# Reading an antibody interface with acyl carrier protein

The target is an acyl carrier protein from Alphaproteobacteria: MAIADVNDILFKLSGIAAEHFGVAGLQLRESTTAADVPGWDSIAHIQLMLRVEEEFGIRFKTVEIGGVQNVGELARRVMDHLRQ

The starting binder is an antibody Fv: VH: EVQLQESGPSLVKPSQTLSLTCSVTGDSVSSNLWSWIRKFPGNKLEYMGYINVVGDTVYHPSLKSRISITRDTSKNQHYLQLSSVTTEDTATYYCANGLLKYWGEGTLVTVSA VL: DIVLTQSPATLSVTPGDSVSLSCRASQSVELRFHWYQQKSHESPRLLIKYATQRDSGIPSRFSGSGSGTDFTLSINSVETEDFGMYFCQQTYSQPKTFGGGTKLEIK

Folding the sequences together gives this model.
């Protein structure tokens, strides 16, 4: 489906994260944090953020890469960059 | 599994427009970033550009006056058009996803009088 | 444009040897750097993404290291199916660019 809102981004992020962390069937929610997902350490986080850039065709600011509290914040940042 | 397949002419005359189609199965064109890459004789690879999840494009600066990447979500296809071709555009053309993990088989396009 | 310089241009080895392929960027690309294999008559195959992460299904004998400007692809105990071309790629800045390739061939 075309990307229209935060839920569309969450759906795509879930597929990205499932492959990135090797967790089949992973479904991300806005409240999901790194602590909720096995293998989401600081190195995996950086690689995930760079992958999100490539999967959506966007570029995060350096400060955005290190400072995401939950997946809802990530999804909103992705949407903000797509609106550029 | 995501599969991509290029189609289009194998021979194009100089000054014409090269038009290629990438057909996608196993994923949706509308929800992903899609790329075109070409390989010149002599094994040189060039990343030509992409169309992103909202339909915005980014092109190699040397091609931006001649290139168009578009998509048709109802047919689950995306397209490359390269205008005013010369023999220097002879190459194998590949479509791929944004991470360049899934690639089409490639199609050789020869530009010759 | 960021230039990626691969060395050596050709590497001749016997199966079982361990080898390293080098790629140097003209400026820092951080971790936005990837390795591909391309065998004759095949499409490129993603090996290593984001400098160090093996793509799924890639044998553990392949590993990537480096960050910034200097990157290495290592193949521990080369197998006969590993011969072919290897390309590096940066995705740090537009245009995204590839290196010129290293040919891994049988001695």
């Amino acid at each position: 489906m075309a990307i229209a809102d935060v839920n569309d981004i969450l759906f795509k992020l879930s597929g990205i994260a499932a492959e990135h962390f090797g967790v089949a069937g992973l479904q991300l929610r806005e409240s999901t944090t790194a602590a909720d997902v096995p293998g989401w350490d600081s190195i995996a986080h950086i690689q995930l953020m760079l992958r999100v850039e490539e999967e959506f065709g966007i570029r995060f600011k350096t400060v955005e890469i290190g400072g995401v509290q939950n997946v809802g914040e990530l999804a909103r940042r992705v949407m903000d960059h797509l609106r550029q | 599994e995501v599969q991509l397949q290029e189609s289009g002419p194998s021979l194009v005359k100089p000054s014409q427009t090269l038009s290629l189609t990438c057909s996608v199965t196993g994923d949706s064109v509308s929800s992903n970033l899609w790329s075109w890459i070409r390989k010149f004789p002599g094994n040189k690879l060039e990343y030509m550009g992409y169309i992103n999840v909202v339909g915005d494009t980014v092109y190699h600066p040397s091609l931006k006056s001649r290139i168009s990447i578009t998509r048709d979500t109802s047919k689950n296809q995306h397209y490359l058009q390269l205008s005013s071709v010369t023999t220097e555009d002879t190459a194998t053309y590949y479509c791929a996803n944004g991470l360049l993990k899934y690639w089409g088989e490639g199609t050789l396009v020869t530009v010759s009088a | 444009d960021i230039v990626l310089t691969q060395s050596p241009a050709t590497l001749s080895v016997t199966p079982g040897d361990s080898v390293s392929l080098s790629c140097r960027a003209s400026q820092s690309v951080e971790l936005r750097f990837h390795w591909y294999q391309q065998k004759s008559h095949e499409s490129p195959r993603l090996l290593i993404k984001y400098a160090t992460q093996r793509d799924s299904g890639i044998p553990s004998r392949f590993s990537g290291s480096g960050s910034g400007t200097d990157f290495t692809l290592s193949i521990n105990s080369v197998e006969t199916e590993d011969f072919g071309m290897y390309f590096c790629q940066q995705t740090y800045s537009q245009p995204k660019t590839f290196g010129g390739g290293t040919k891994l061939e049988i001695k």

The site includes the target's N-terminus, helical residues such as K12 and E19, and the stretch from Q47 to R59. Numbering is sequential along each chain, rather than by an antibody convention. Binder residues are marked heavy or light.

All structures and binding effects described here are computed, and none has been measured. Each mutant is made from and compared with the template, the best design so far.

## 1. What does light T91K do?

The mutant is predicted to bind better and becomes the template. Threonine at this CDR-L3 position packs against target E54, and lysine adds a salt bridge to that packing. Light Y50 also gains a hydrogen bond to E54, while light K96 loses its salt bridge there. The benefit may come from this broader rearrangement around the glutamate.

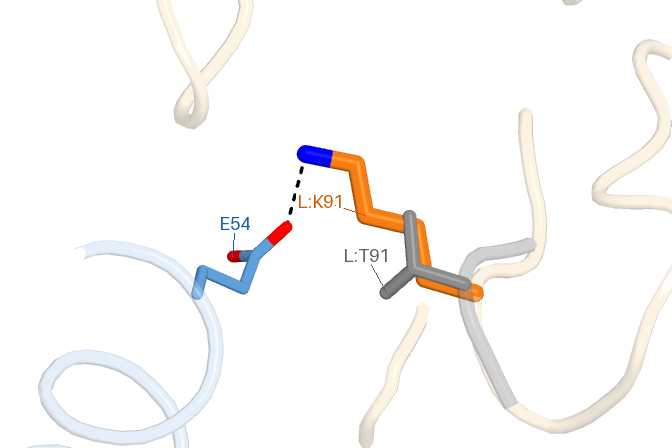
Light T91K beside target E54, with the old side chain gray, the new one orange and target residues blue. Each close-up shows one of several predicted models, with close polar atoms joined by dashes; the description keeps to bonds found in a majority of the models.

## 2. How does heavy L99F fare?

It comes out behind in the prediction. Leucine in CDR-H3 lies against target R51, E54 and E55, whereas phenylalanine reaches only R51 and E54. Light R32 and Y50 also lose contacts with the same helix, suggesting that the larger, rigid ring fits less comfortably.

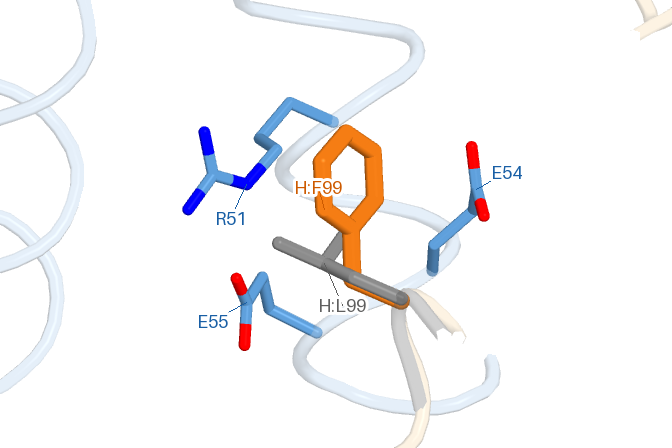
Heavy L99F with target R51, E54 and E55.

## 3. What follows from heavy S28N with light R32S/T52N?

Predicted binding is reduced. Heavy N28 drops serine's hydrogen bond to the target M1 backbone, while light N52 preserves the one to target Q47. In CDR-L1, light R32 forms a salt bridge with target E53 and packs against L50 and R59, but serine only grazes L50. That loss is a plausible cause, though the replacements are not separated here.

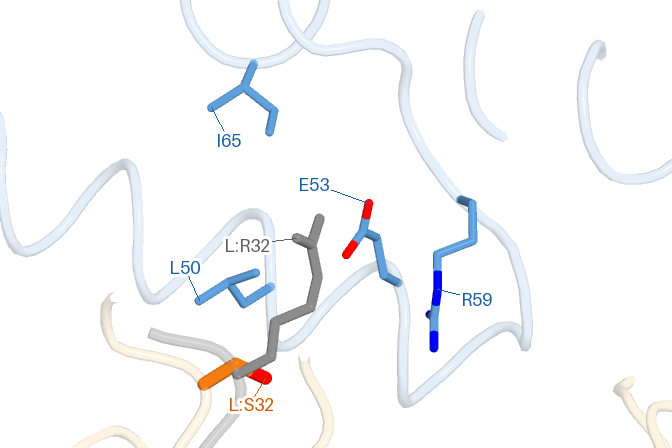
Light R32S with target L50, E53, R59 and I65.

## 4. What happens with heavy V53D?

This mutant is predicted to bind worse. Valine in CDR-H2 rests on a hydrophobic patch formed by target I3, F56 and L82. Aspartate gives that up for a hydrogen bond to the M1 backbone, and heavy S31 and N32 lose their bonds to target K12. A charged group probably suits this oily surface poorly.

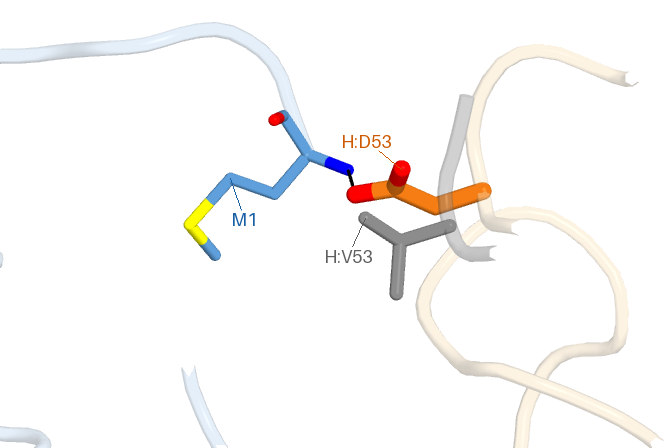
Heavy V53D near target M1, with the old binder laid onto the new pose.

## 5. What is the effect of heavy L33P/G98L/L99D?

The combination falls far behind in the prediction. Heavy P33 adds packing on target E55, F56 and G57, and heavy L98 on E54. However, heavy D99 loses leucine's packing on target R51 and E55 and brings a negative charge near E55. The salt bridge from heavy K101 to target E19 also disappears. Repulsion may contribute, but no replacement can be blamed alone.

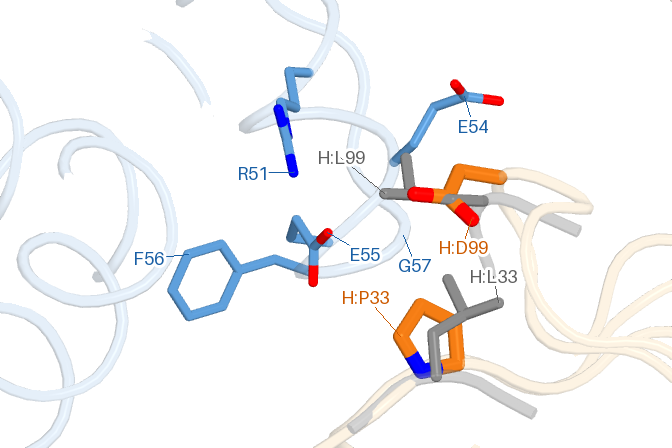
Heavy L33P/L99D with target R51 and E54 through G57.

## 6. How does heavy G98Y with light Y50D/Q53L compare?

Predicted binding is greatly reduced. Light Y50 in CDR-L2 spans target Q47, L50, R51 and E54 and hydrogen-bonds to E54, whereas aspartate keeps only the L50 packing. Light L53 cannot make glutamine's hydrogen bond to target H20. Heavy Y98 gains packing on target E54 and G57, but heavy V53 leaves its hydrophobic patch. Together, these losses probably outweigh the added contact.

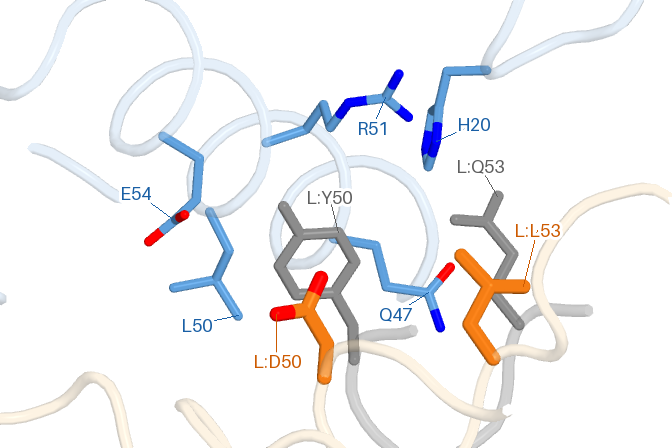
Light Y50D/Q53L with target H20, Q47, L50, R51 and E54.

## 7. What comes of heavy S30G/L33N with light R32N?

The mutant is predicted to bind much worse. Heavy G30 loses serine's hydrogen bond to the target M1 backbone, while heavy N33 gains bonds to the backbone of target E54 and E55. Light N32 still touches target L50 but loses the E53 salt bridge and R59 packing. The new hydrogen bonds apparently cannot make up the difference.

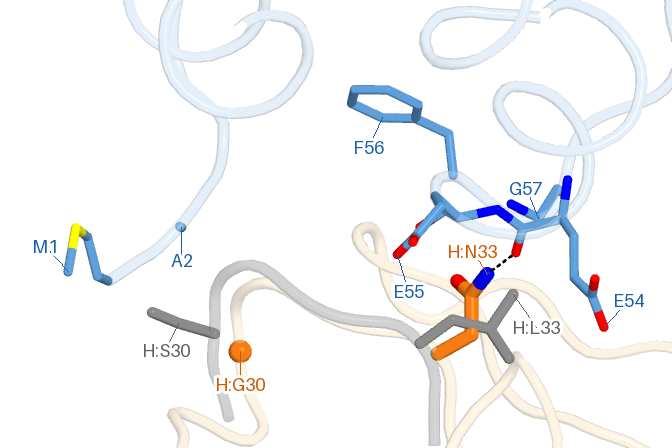
Heavy S30G/L33N with target M1, A2 and E54 through G57.

## 8. What does light R32L do?

It comes out far behind in the prediction, and no reliable bound arrangement emerges. Leucine offers a hydrophobic surface but has neither arginine's reach nor its charge for pairing with target E53. Without a dependable structure, that explanation rests on the old contacts alone.

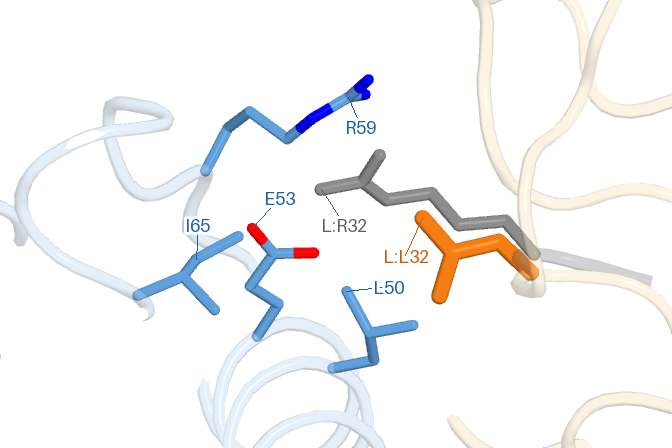
Light R32L laid onto the earlier design's pose, with target L50, E53, R59 and I65.

## 9. How does light K91H fare?

Predicted binding is improved, and histidine is carried into the template. It retains the packing on target E54 without lysine's salt bridge. Light H34 now hydrogen-bonds to E54, while heavy L99 loses contact with it. How the surrounding residues accommodate this glutamate seems to matter more than a positive charge at light 91.

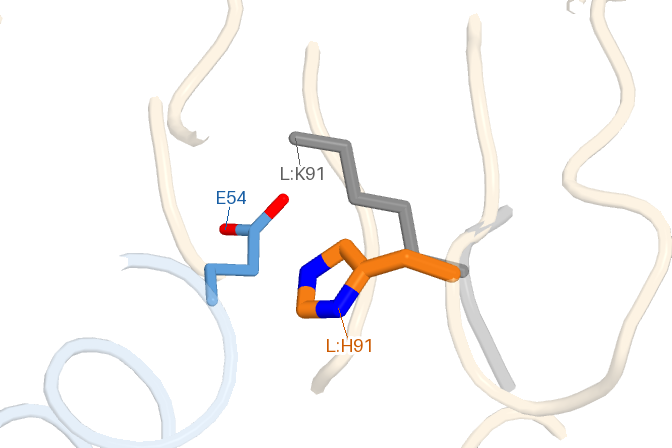
Light K91H beside target E54.

## 10. What happens with heavy S30R/L33K and light R32M?

The mutant is predicted to bind far worse, with no trustworthy model of the complex. It removes the hydrogen bonds from heavy S30 to the target's N-terminal backbone and the salt bridge from light R32 to target E53. It also puts long, charged side chains into CDR-H1. Their separate effects are unknown, though losing arginine fits the earlier pattern.

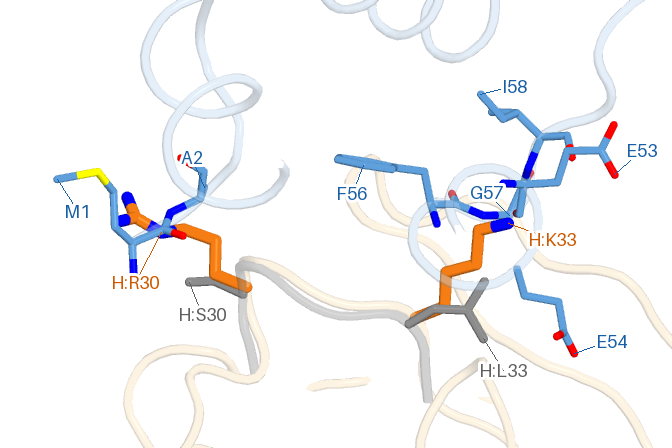
Heavy S30R/L33K laid onto the earlier design's pose, with target M1, A2, E53, E54 and F56 through I58.

## 11. What is the effect of light Y92D?

Predicted binding is essentially unchanged, so the template keeps tyrosine. Both residues hydrogen-bond to target R59 through their backbone, which may explain why this CDR-L3 position tolerates the swap. Aspartate adds a salt bridge to R59 without clear benefit, perhaps because pairing charges costs them some contact with water.

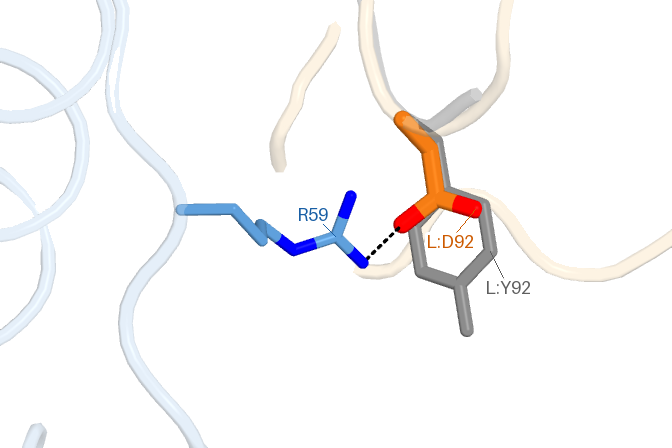
Light Y92D beside target R59.

## 12. How does heavy S30L compare?

It comes out about level in the prediction and is not kept. Serine hydrogen-bonds to the backbone of target M1 and A2, whereas leucine simply packs against A2. Either the packing compensates or these bonds to the chain's end contribute little.

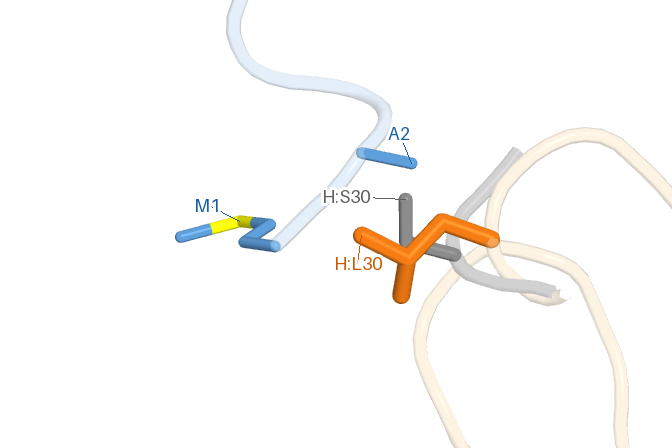
Heavy S30L with target M1 and A2.

## 13. What follows from light R32Q?

Predicted binding drops sharply, and the complex cannot be modelled with confidence. Glutamine is polar, but it is shorter than arginine and neutral, so it cannot reproduce the salt bridge to target E53. Polarity alone appears insufficient here.

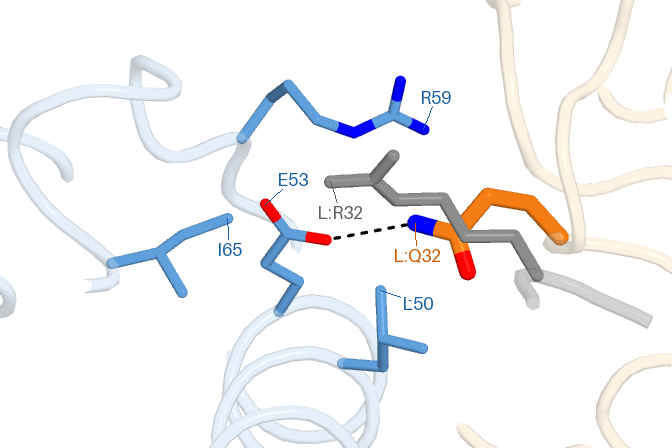
Light R32Q laid onto the earlier design's pose, with target L50, E53, R59 and I65.

## 14. What does heavy S31D do?

The prediction shows no real change, and serine stays. This CDR-H1 position hydrogen-bonds to target K12 through its backbone, a contact that aspartate preserves without adding a salt bridge. Heavy S30 loses packing on target M1 and light Q53 its bond to target H20, with no evident overall cost.

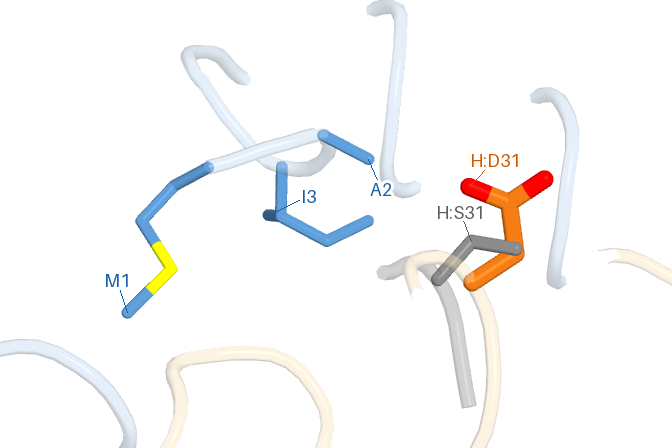
Heavy S31D with target M1, A2 and I3.

## 15. What comes of heavy V58L/L99I with light H91V?

The mutant comes out ahead in the prediction, and all three replacements enter the template. Heavy I99 packs on target R51 and E55, where leucine in the preceding template reaches only R51. Light V91 keeps the packing on target E54, and heavy 58 has no stable target contact before or after.

Nearby, heavy L33 settles against target E55, while heavy Y50 and N52 gain hydrogen bonds to the backbone of target G57 and F56, respectively. A closer fit along this stretch may explain the gain, but the credit belongs to the set.

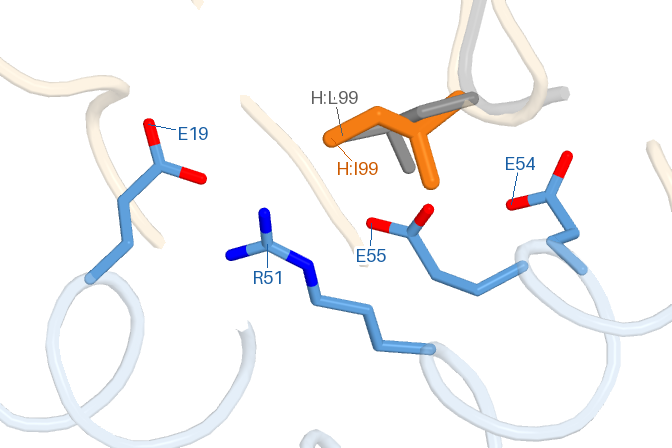
Heavy L99I with target E19, R51, E54 and E55.

## 16. How does light R32N fare on its own?

It is predicted to bind much worse. As in mutant 7, asparagine keeps the packing on target L50 but loses the E53 salt bridge and R59 packing. This time no other replacement shares the blame. Arginine's length and charge appear valuable even with the like-charged target R59 nearby.

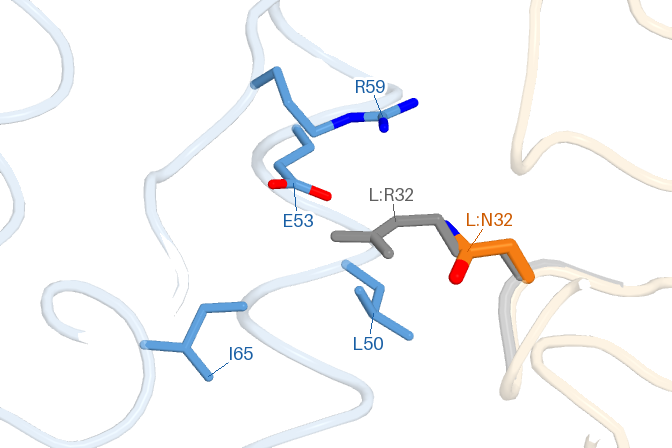
Light R32N with target L50, E53, R59 and I65.

## 17. What happens with heavy V53M?

Predicted binding stays about the same, and valine is retained. Valine packs on target I3, K12, F56 and L82, while methionine keeps F56 and reaches I9 instead of the others. Heavy S28 and S30 lose their hydrogen bonds to the target's N-terminus. Set beside the aspartate result, this suggests that the patch prefers hydrophobic side chains but allows different shapes.

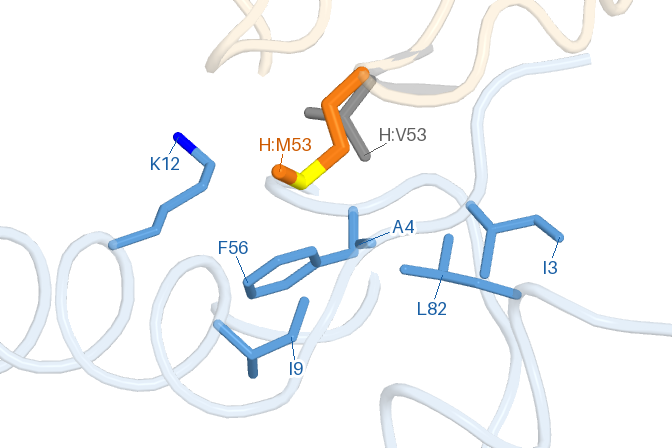
Heavy V53M with target I3, A4, I9, K12, F56 and L82.

## The resulting design

Mutant 15 is the best design overall. It differs from the start by heavy V58L/L99I and light T91V, has a confidently modelled interface, and is predicted to bind far better.

Its sequence is: VH: EVQLQESGPSLVKPSQTLSLTCSVTGDSVSSNLWSWIRKFPGNKLEYMGYINVVGDTLYHPSLKSRISITRDTSKNQHYLQLSSVTTEDTATYYCANGILKYWGEGTLVTVSA VL: DIVLTQSPATLSVTPGDSVSLSCRASQSVELRFHWYQQKSHESPRLLIKYATQRDSGIPSRFSGSGSGTDFTLSINSVETEDFGMYFCQQVYSQPKTFGGGTKLEIK

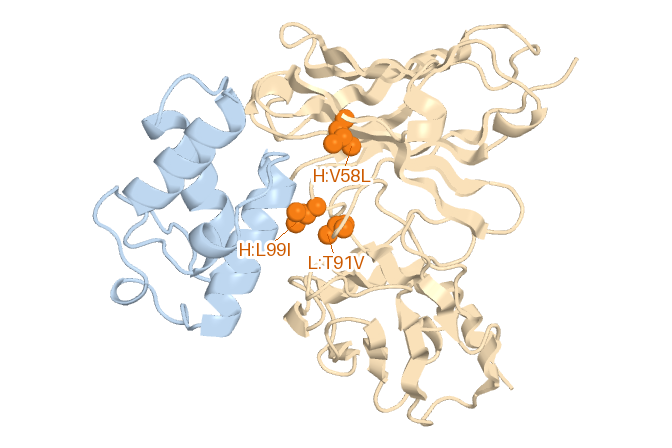
The whole final complex, with the target pale blue, the binder pale orange and side chains that differ from the start as orange spheres.

## What this target wants from a binder

Most clearly, the predictions favor arginine at light 32, paired with target E53 and lying against L50 and R59. Every mutant that removes it falls behind, including those with only leucine, glutamine or asparagine substituted.

Around target R51, E54 and E55, they favor a close fit from moderately sized side chains: isoleucine or leucine at heavy 99, and valine or histidine at light 91, with isoleucine and valine tested only together. In the final model, light H34, Y50 and K96 supply polar partners for E54. Light Y50 also covers the adjoining helix surface, and heavy K101 pairs with target E19.

At heavy 53, the predictions favor a hydrophobic residue facing target F56 and its neighbors. Heavy 30, heavy 31 and light 92 each tolerate a different side chain without clear gain.

The replacements to avoid are neutral residues at light 32, aspartate at heavy 53 and phenylalanine at heavy 99. Aspartate at heavy 99 or light 50 is also suspect, though seen only in combinations. An extra salt bridge does not by itself guarantee better predicted binding.